Tuning a Minibinder Against an XRE Family Regulator

The target is an XRE family transcriptional regulator from Actinomycetes. Its binding site is a patch of helices and loops, with a strand at one edge, that mixes hydrophobic and charged side chains. The binder has 66 residues and meets this patch with two helices. All structures here are computed, and so is every verdict on whether a mutation strengthens, weakens or maintains binding; nothing is measured.

Target sequence: MGSRSELGEFLRSRRGRITPEEVGLPSSAGNRRTVGLRREEVAILAGVSIEYYRRLEQGKQQRPSPAVLAAIARVLRLSEDEHRHLSELSRPRPPETAGRTPQRRASTTVREELRRMLDIVLPYPACVLSRSSDLLAANEPAMALFPGVEEWPERRRNTARYAFLHPAARRLYANWEDVARGMVAHLRQATVLYPGAPDLQELVDELTKASADFADLWRRYDVRARTNGHKVYDHPVVGDMTLTYEAFDVARSDGQRFVVYQAAPGTPDHDALLRLARGAAPQDPQAPQDPQEASRATAGRSSRRTIRRTGSAMTPC

Starting binder: NILKKIIKKILKKILIIIRQILVKIADKINKKMKKGEDKGDGEENEKKWKFYYKIYLIVDRLLEEL

Backbone model:
């Protein structure tokens, strides 16, 4: 899975988008083979030696000073989110956390107290995601937000895999590209926080091979804010619905996240969310008209929110 | 044996490509339905989408077994 230097990948991507004219350098159309800034140009403008910058891109330079990082951020015109990402990529990792990361998969166990939270927030959809976007647990309304995912065995239920590899997801998300970019940005950040993690490496390798869209977005290295977002649904049951979500990091869980979906009360989106939740639970339980209906209903609920393994997570579904 | 492993690897690569193509075909049909360019044929496009979705499920299950 790619470069040993996430910092190098980030820096190369960002200098590739800056024209020499934007930083006051002459354009040499006939003599220039690089679209963006060269390493030498970034180094000069940031006030560091060319060799220092080269080593920085190679991941061989430790602890660039805040002043050096700020200078590079100015040269590369980094947004606040991008500057923060650069700082995270440059921070040395404590030995005890780093020493365990390359050889350990994240736990797929969801604490019982957290599982109870899924019921407490009903009727709102909520789920627990692993650091690699595995769907570790979900209440009934949350499962209804992933139509078609039930066709997969539980170990494959992953929100990033769903978005890129499941035909129903392309139909579901009216803002699919925005959702997909957010999922890729989360996976990039997770690989920075957990370098060498096999669960993350395996997912990224799978999706890169299986989806040209994923491979393209991964290569672009977009960095986005992680605090919240929205999904615009064209849902097969409730129709048009825009939901926002909040994602909460679960302490001491190897990067699990608790995600809750919402819409402002008194809006059509909130009404649609409540209809979705009512459809996910038995709301008219008159005696079943025949045994087939009872059998189908029972079979469809046999595994909800209890079974888990490697699920996957994303910053926010 | 080595030959079986090579054949499985090649088959897996082919099925991954087919699955990707099926997802793209289904997406193109979905986009036609949303644009409304196929007026009067919305029901036919829904049948087409469902047909490719069923093929997708078969290919996806085969990949899972490999």
């Amino acid at each position: 899975m790619g470069s040993r230097s996430e910092l190098g990948e980030f820096l190369r991507s960002r200098r590739g988008r800056i024209t020499p004219e934007e930083v006051g350098l002459p354009s040499s159309a006939g003599n220039r083979r690089t679209v963006g800034l060269r390493r030498e140009e970034v180094a000069i403008l940031a006030g560091v030696s060319i060799e220092y910058y080269r080593r920085l891109e190679q991941g061989k330079q430790q602890r660039p000073s805040p002043a050096v990082l700020a200078a590079i951020a100015r040269v590369l015109r980094l947004s606040e989110d991008e500057h923060r990402h650069l700082s995270e990529l440059s921070r040395p990792r404590p030995p005890e956390t780093a020493g365990r990361t390359p050889q350990r998969r994240a736990s797929t166990t969801v604490r019982e107290e957290l599982r109870r939270m899924l019921d407490i927030v009903l009727p709102y959809p909520a789920c627990v995601l692993s650091r690699s976007s595995d769907l570790l647990a979900a209440n009934e309304p949350a499962m209804a937000l992933f139509p078609g995912v039930e066709e997969w065995p539980e170990r494959r239920r992953n929100t990033a895999r769903y978005a890129f590899l499941h035909p129903a997801a392309r139909r579901l998300y009216a803002n699919w590209e925005d959702v997909a970019r957010g999922m890729v940005a989360h996976l990039r950040q997770a690989t920075v926080l957990y370098p060498g993690a096999p669960d993350l490496q395996e997912l990224v390798d799978e999706l890169t091979k299986a989806s040209a869209d994923f491979a393209d977005l991964w290569r672009r290295y977009d960095v986005r804010a992680r605090t919240n977002g929205h999904k615009v649904y064209d849902h097969p049951v409730v129709g048009d619905m825009t939901l926002t979500y909040e994602a909460f990091d679960v302490a001491r869980s190897d990067g699990q996240r608790f995600v809750v979906y919402q819409a402002a009360p008194g809006t059509p989106d909130h009404d649609a969310l409540l209809r979705l939740a009512r459809g996910a639970a038995p709301q008219d339980p008159q005696a079943p008209q025949d045994p087939q209906e009872a059998s189908r209903a029972t079979a469809g609920r046999s595994s909800r929110r209890t079974i888990r393994r490697t699920g996957s997570a994303m910053t926010p579904c | 044996n080595i030959l079986k492993k090579i054949i499985k690897k090649i088959l897996k690569k082919i099925l991954i490509i087919i699955r990707q193509i099926l997802v793209k075909i289904a997406d193109k049909i979905n986009k036609k339905m949303k644009k409304g360019e196929d007026k009067g044929d919305g029901e036919e496009n829904e049948k087409k989408w469902k047909f490719y979705y069923k093929i997708y499920l078969i290919v996806d299950r085969l990949l899972e077994e490999l």

Each trial mutates the current lead, initially the starting binder, and is compared with it. Mutations are always in the binder.

1. Q: In helix 1, Ala26 grazes the target's Pro167 and Asp27 rests against its Arg170. In helix 2, Asp60 hydrogen-bonds to the target's Trp152 and forms a salt bridge with its Arg156. A26L/D27E/D60T: keep or toss?
A: Toss; predicted binding is far worse. No reliable bound arrangement emerges, so there are no new contacts to read. Threonine cannot supply Asp60's charge and leucine may crowd position 26, but the blame cannot be divided.

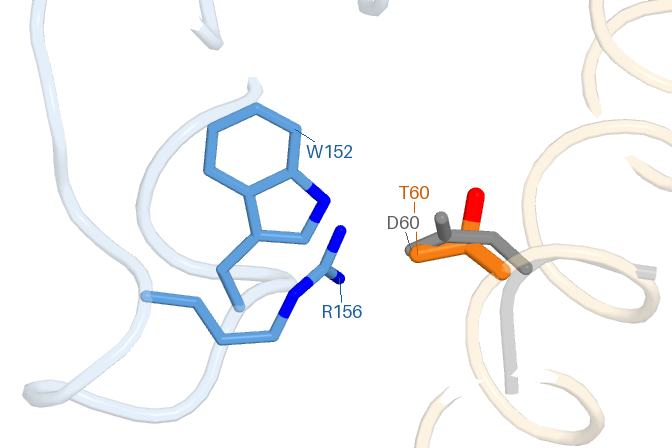
D60T laid onto the lead's pose near target Trp152 and Arg156, with the old side chain gray, the new one orange and target residues blue. Each close-up shows one of several predicted models, with close polar atoms joined by dashes; a bond that most other predictions lack is treated as absent in the text.

2. Q: Asn30 and Lys34 in helix 1 meet the target's Arg171 and Asp234 respectively, the latter through a salt bridge. Tyr56 in helix 2 lies against target Leu165, His166 and Pro167 and hydrogen-bonds to the Leu165 backbone. Is N30S/K34M/Y56H a gain, a loss or neutral?
A: A large predicted loss, with the binder's placement left uncertain. Methionine cannot form the salt bridge, and serine and histidine offer less surface than the residues they replace. Any of these could contribute.

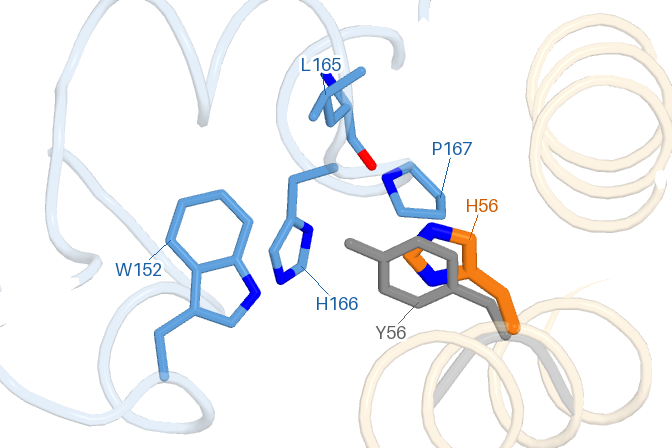
Y56H laid onto the lead's pose beside target Trp152, Leu165, His166 and Pro167.

3. Q: Asp27 touches the target's Arg170, Lys34 pairs with its Asp234, and Tyr53 in helix 2 covers its His166 and Pro167. Does D27E/K34Y/Y53I favour or disfavour binding?
A: It strongly disfavours predicted binding, and no convincing complex forms. Losing the charge at 34 or the flat ring at 53 could be costly. D27E appears again, but never alone, so its own effect is unknown.

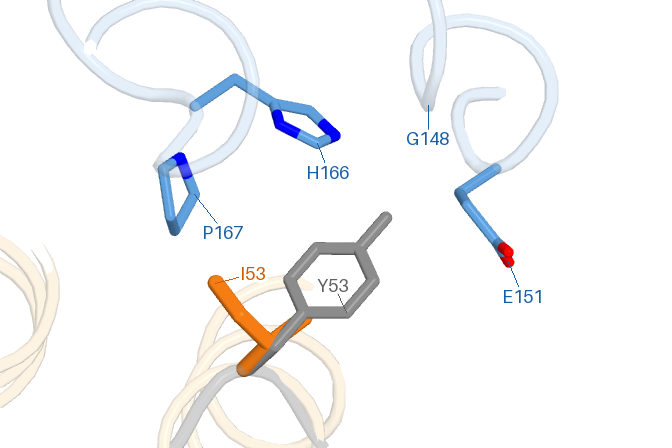
Y53I laid onto the lead's pose near target Gly148, Glu151, His166 and Pro167.

4. Q: In helix 1, Ile16 contacts the target's Ala210, and Val23 nestles against its Pro167 and Arg170. Glu64, near the end of helix 2, forms salt bridges with target Arg155 and Arg156. Does I16E/V23Y/E64P improve, impair or maintain binding?
A: It likely impairs binding severely; the model finds no dependable fit. Each mutation is suspect: glutamate puts charge at a hydrophobic contact, tyrosine needs much more room than valine, and proline disrupts helices.

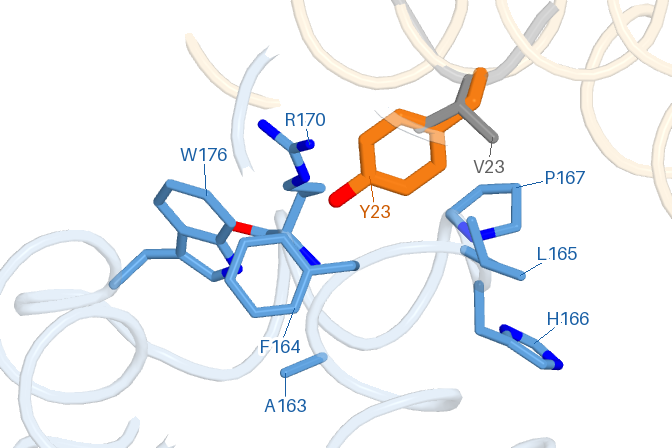
V23Y laid onto the lead's pose among target Ala163, Phe164, Leu165, His166, Pro167, Arg170 and Trp176.

5. Q: Tyr56 lies along the target's Leu165, His166 and Pro167, with a hydrogen bond to the Leu165 backbone. Is the Y56W variant a tighter or a looser binder than the current lead?
A: Tighter, by prediction, and it becomes the current lead. Trp56 retains those contacts, including the hydrogen bond, and also reaches the target's Trp152. The larger ring probably buries more hydrophobic surface, while its NH can serve as donor in place of the tyrosine hydroxyl.

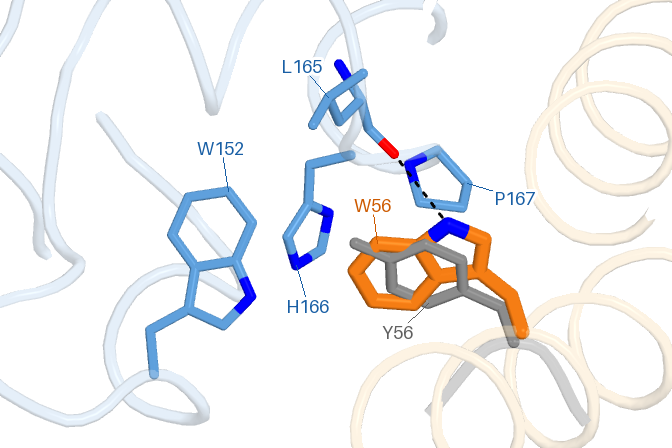
Y56W beside target Trp152, Leu165, His166 and Pro167.

6. Q: Asn30 in helix 1 leans on the target's Arg171. N30Y: keep or toss?
A: Toss; modelled binding falls sharply, and the binder has no trustworthy placement. Aromatic rings often stack well with arginine, but this spot may lack room for one.

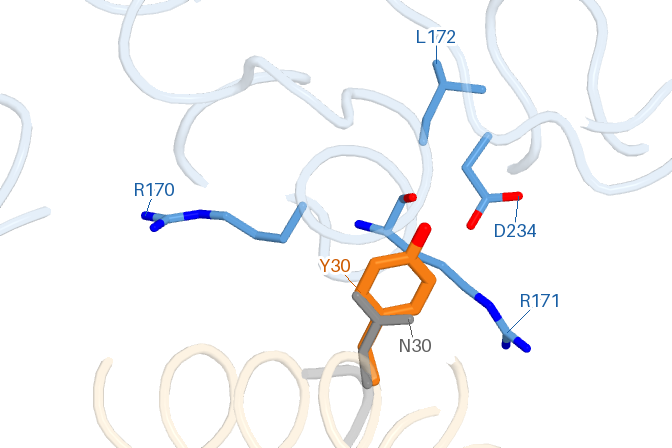
N30Y laid onto the lead's pose near target Arg170, Arg171, Leu172 and Asp234.

7. Q: N30Q keeps the amide of Asn30, which touches the target's Arg171, and adds one methylene. Is this a gain, a loss or neutral?
A: A large predicted loss, again without a credible complex. With tyrosine, this suggests that position 30 resists longer side chains, although the contacts do not show why. The smaller serine came only with other mutations, so it cannot settle the matter.

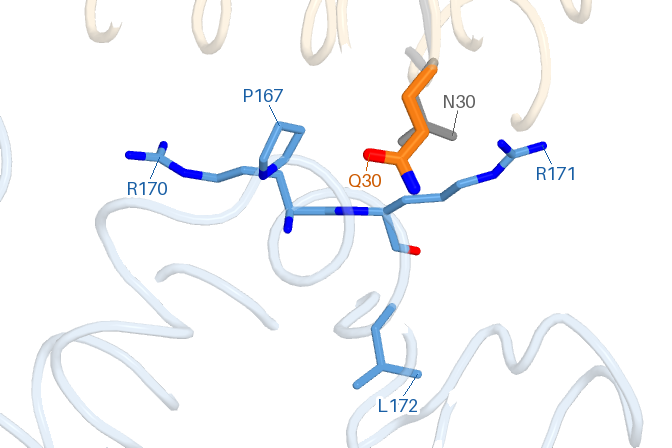
N30Q laid onto the lead's pose near target Pro167, Arg170, Arg171 and Leu172.

8. Q: Glu64 pairs with the target's Arg155 and Arg156 and also lies against the latter. Does E64I favour or disfavour binding?
A: It does neither in the prediction, and the lead stands. Ile64 contacts target Pro153 and Arg156, but the salt bridges at 64 vanish, as does the one between binder Asp60 and target Arg156. Hydrophobic contact may offset the loss, or these ion pairs may be worth little.

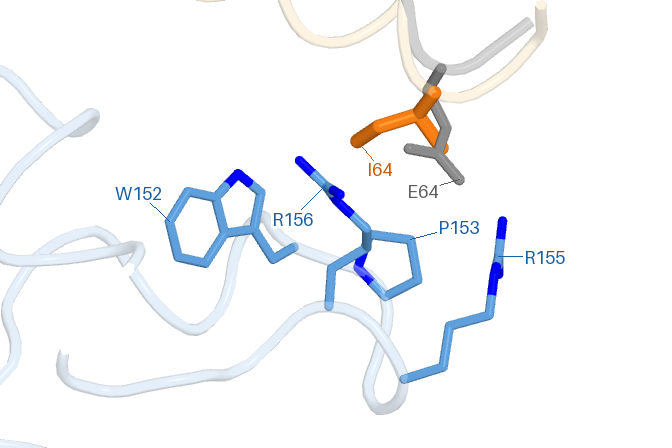
E64I near target Trp152, Pro153, Arg155 and Arg156.

9. Q: Asp27 in helix 1 sits against the target's Arg170. Does D27S improve, impair or maintain binding?
A: It likely impairs binding and is dropped. Ser27 only brushes Arg170. Binder Tyr53 gains a hydrogen bond to target His166, but binder Gln20 loses its contact with target Ser211 and its hydrogen bond to the Ala212 backbone. Aspartate may help seat helix 1, perhaps through its size or its charge near the arginine.

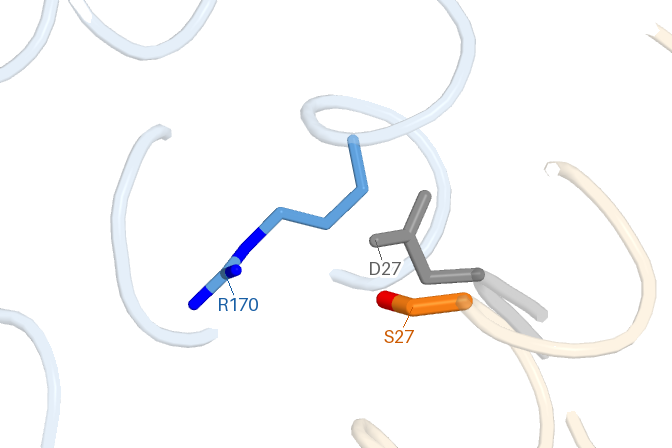
D27S beside target Arg170.

10. Q: Leu57 in helix 2 rests on the target's Glu151. Is the L57V variant a tighter or a looser binder?
A: Neither; predicted affinity roughly matches the lead, which keeps leucine. The shorter valine hardly reaches Glu151, suggesting that hydrophobic contact with this acidic residue contributes little.

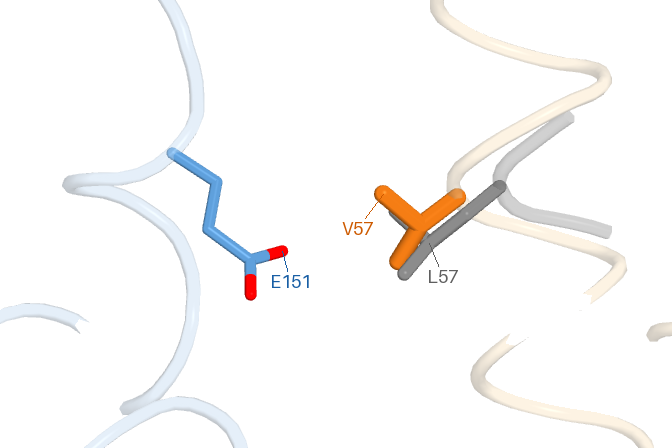
L57V beside target Glu151.

11. Q: In helix 2, Lys50 has no lasting contact with the target, Leu57 touches its Glu151, and Glu64 pairs with its Arg155 and Arg156. K50Q/L57K/E64D: keep or toss?
A: Keep; predicted binding improves, and all three mutations join Trp56 in the current lead. Lys57 forms a salt bridge with Glu151, Asp64 preserves glutamate's contacts, and Gln50 skims target Arg171 and Arg308. The new ion pair is a plausible cause, as is removing a positive charge near arginines, but no variant isolates any of the three.

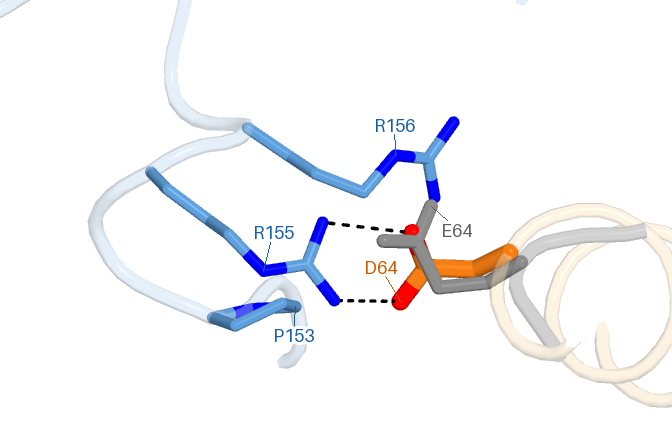
E64D near target Pro153, Arg155 and Arg156.

12. Q: Gln50 makes only glancing contact with the target's Arg171 and Arg308. Is Q50N a gain, a loss or neutral?
A: Neutral by prediction, so glutamine stays. Asn50 has no persistent target contact, which suggests that glutamine's light touches matter little. Both residues are uncharged, so the value of removing the lysine remains open.

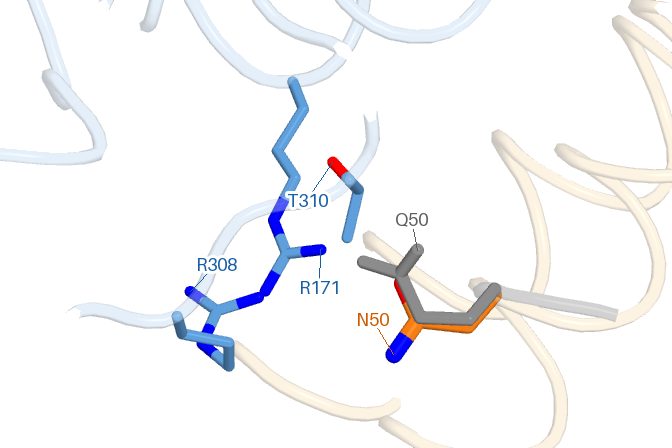
Q50N near target Arg171, Arg308 and Thr310.

13. Q: Ala26 in helix 1 just reaches the target's Pro167. Does A26Q favour or disfavour binding?
A: It strongly disfavours predicted binding, leaving no reliable docked structure. A light contact need not mean spare room: alanine may fit precisely because it is small. That reading also agrees with trial 1, which placed leucine here.

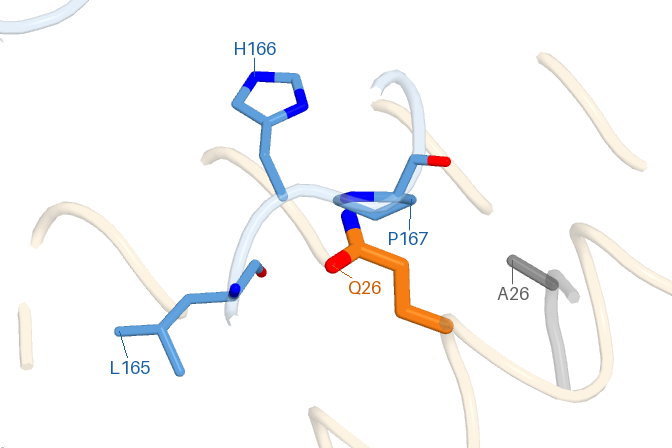
A26Q laid onto the lead's pose near target Leu165, His166 and Pro167.

14. Q: Val23 contacts the target's Pro167 and Arg170, Ala26 grazes the same proline, and Glu44 in helix 2 has no regular target partner. Does V23I/A26Q/E44M improve, impair or maintain binding?
A: It likely impairs binding greatly, with no well-defined complex. A26Q alone has the same effect, so we learn only that V23I and E44M do not rescue it.

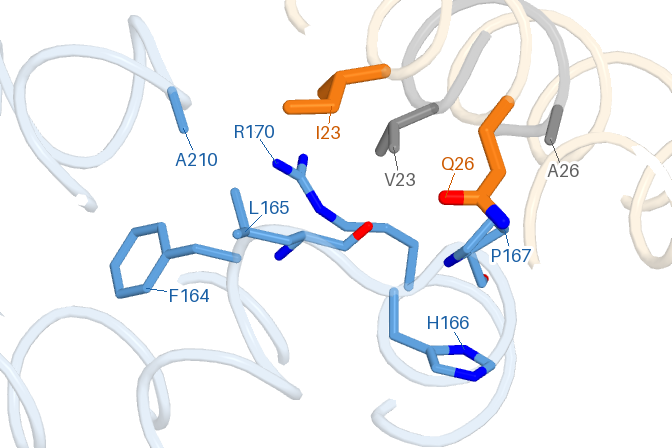
V23I and A26Q laid onto the lead's pose near target Phe164, Leu165, His166, Pro167, Arg170 and Ala210.

The best design is the lead from trial 11, carrying K50Q/Y56W/L57K/E64D. It is predicted to bind far better than the starting binder, with a confidently modelled interface.

Final binder: NILKKIIKKILKKILIIIRQILVKIADKINKKMKKGEDKGDGEENEKKWQFYYKIWKIVDRLLDEL

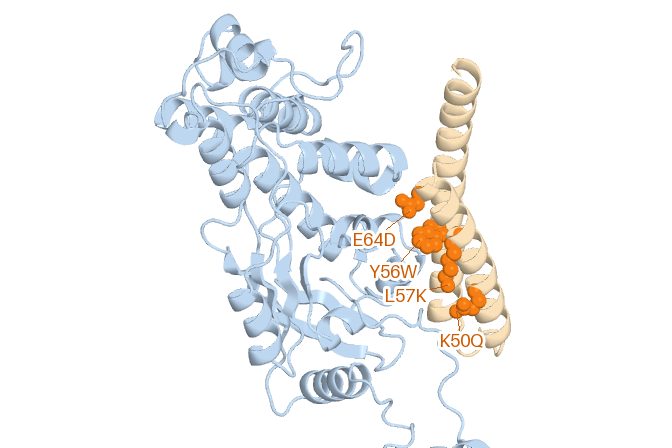
The whole final complex, with the target pale blue, the binder pale orange and side chains that differ from the start as orange spheres.

What does this target want? The predictions favor hydrophobic cover around its Pro167, supplied by binder Val23, Trp49, Tyr53 and Trp56. The clearest evidence is at 56, where tryptophan extends to target Trp152 while keeping the hydrogen bond to the Leu165 backbone.

Around this core, the favored design matches charges: binder Lys24 with target Asp213, Lys34 with Asp234, Glu46 with Arg171, Lys57 with Glu151, Asp60 with Arg156, and Asp64 with Arg155 and Arg156. Binder Ile16 and Gln20 hold the target's Ala210 to Ala212 stretch. Most of these are not tested individually, and positions 50, 57 and 64 each tolerate a substitution that gives up contacts.

Helix 1 looks less forgiving. The predictions favor a small alanine at 26, aspartate over serine at 27, and asparagine at 30. Avoid lengthening the side chains at 26 and 30, even where the chemistry looks conservative.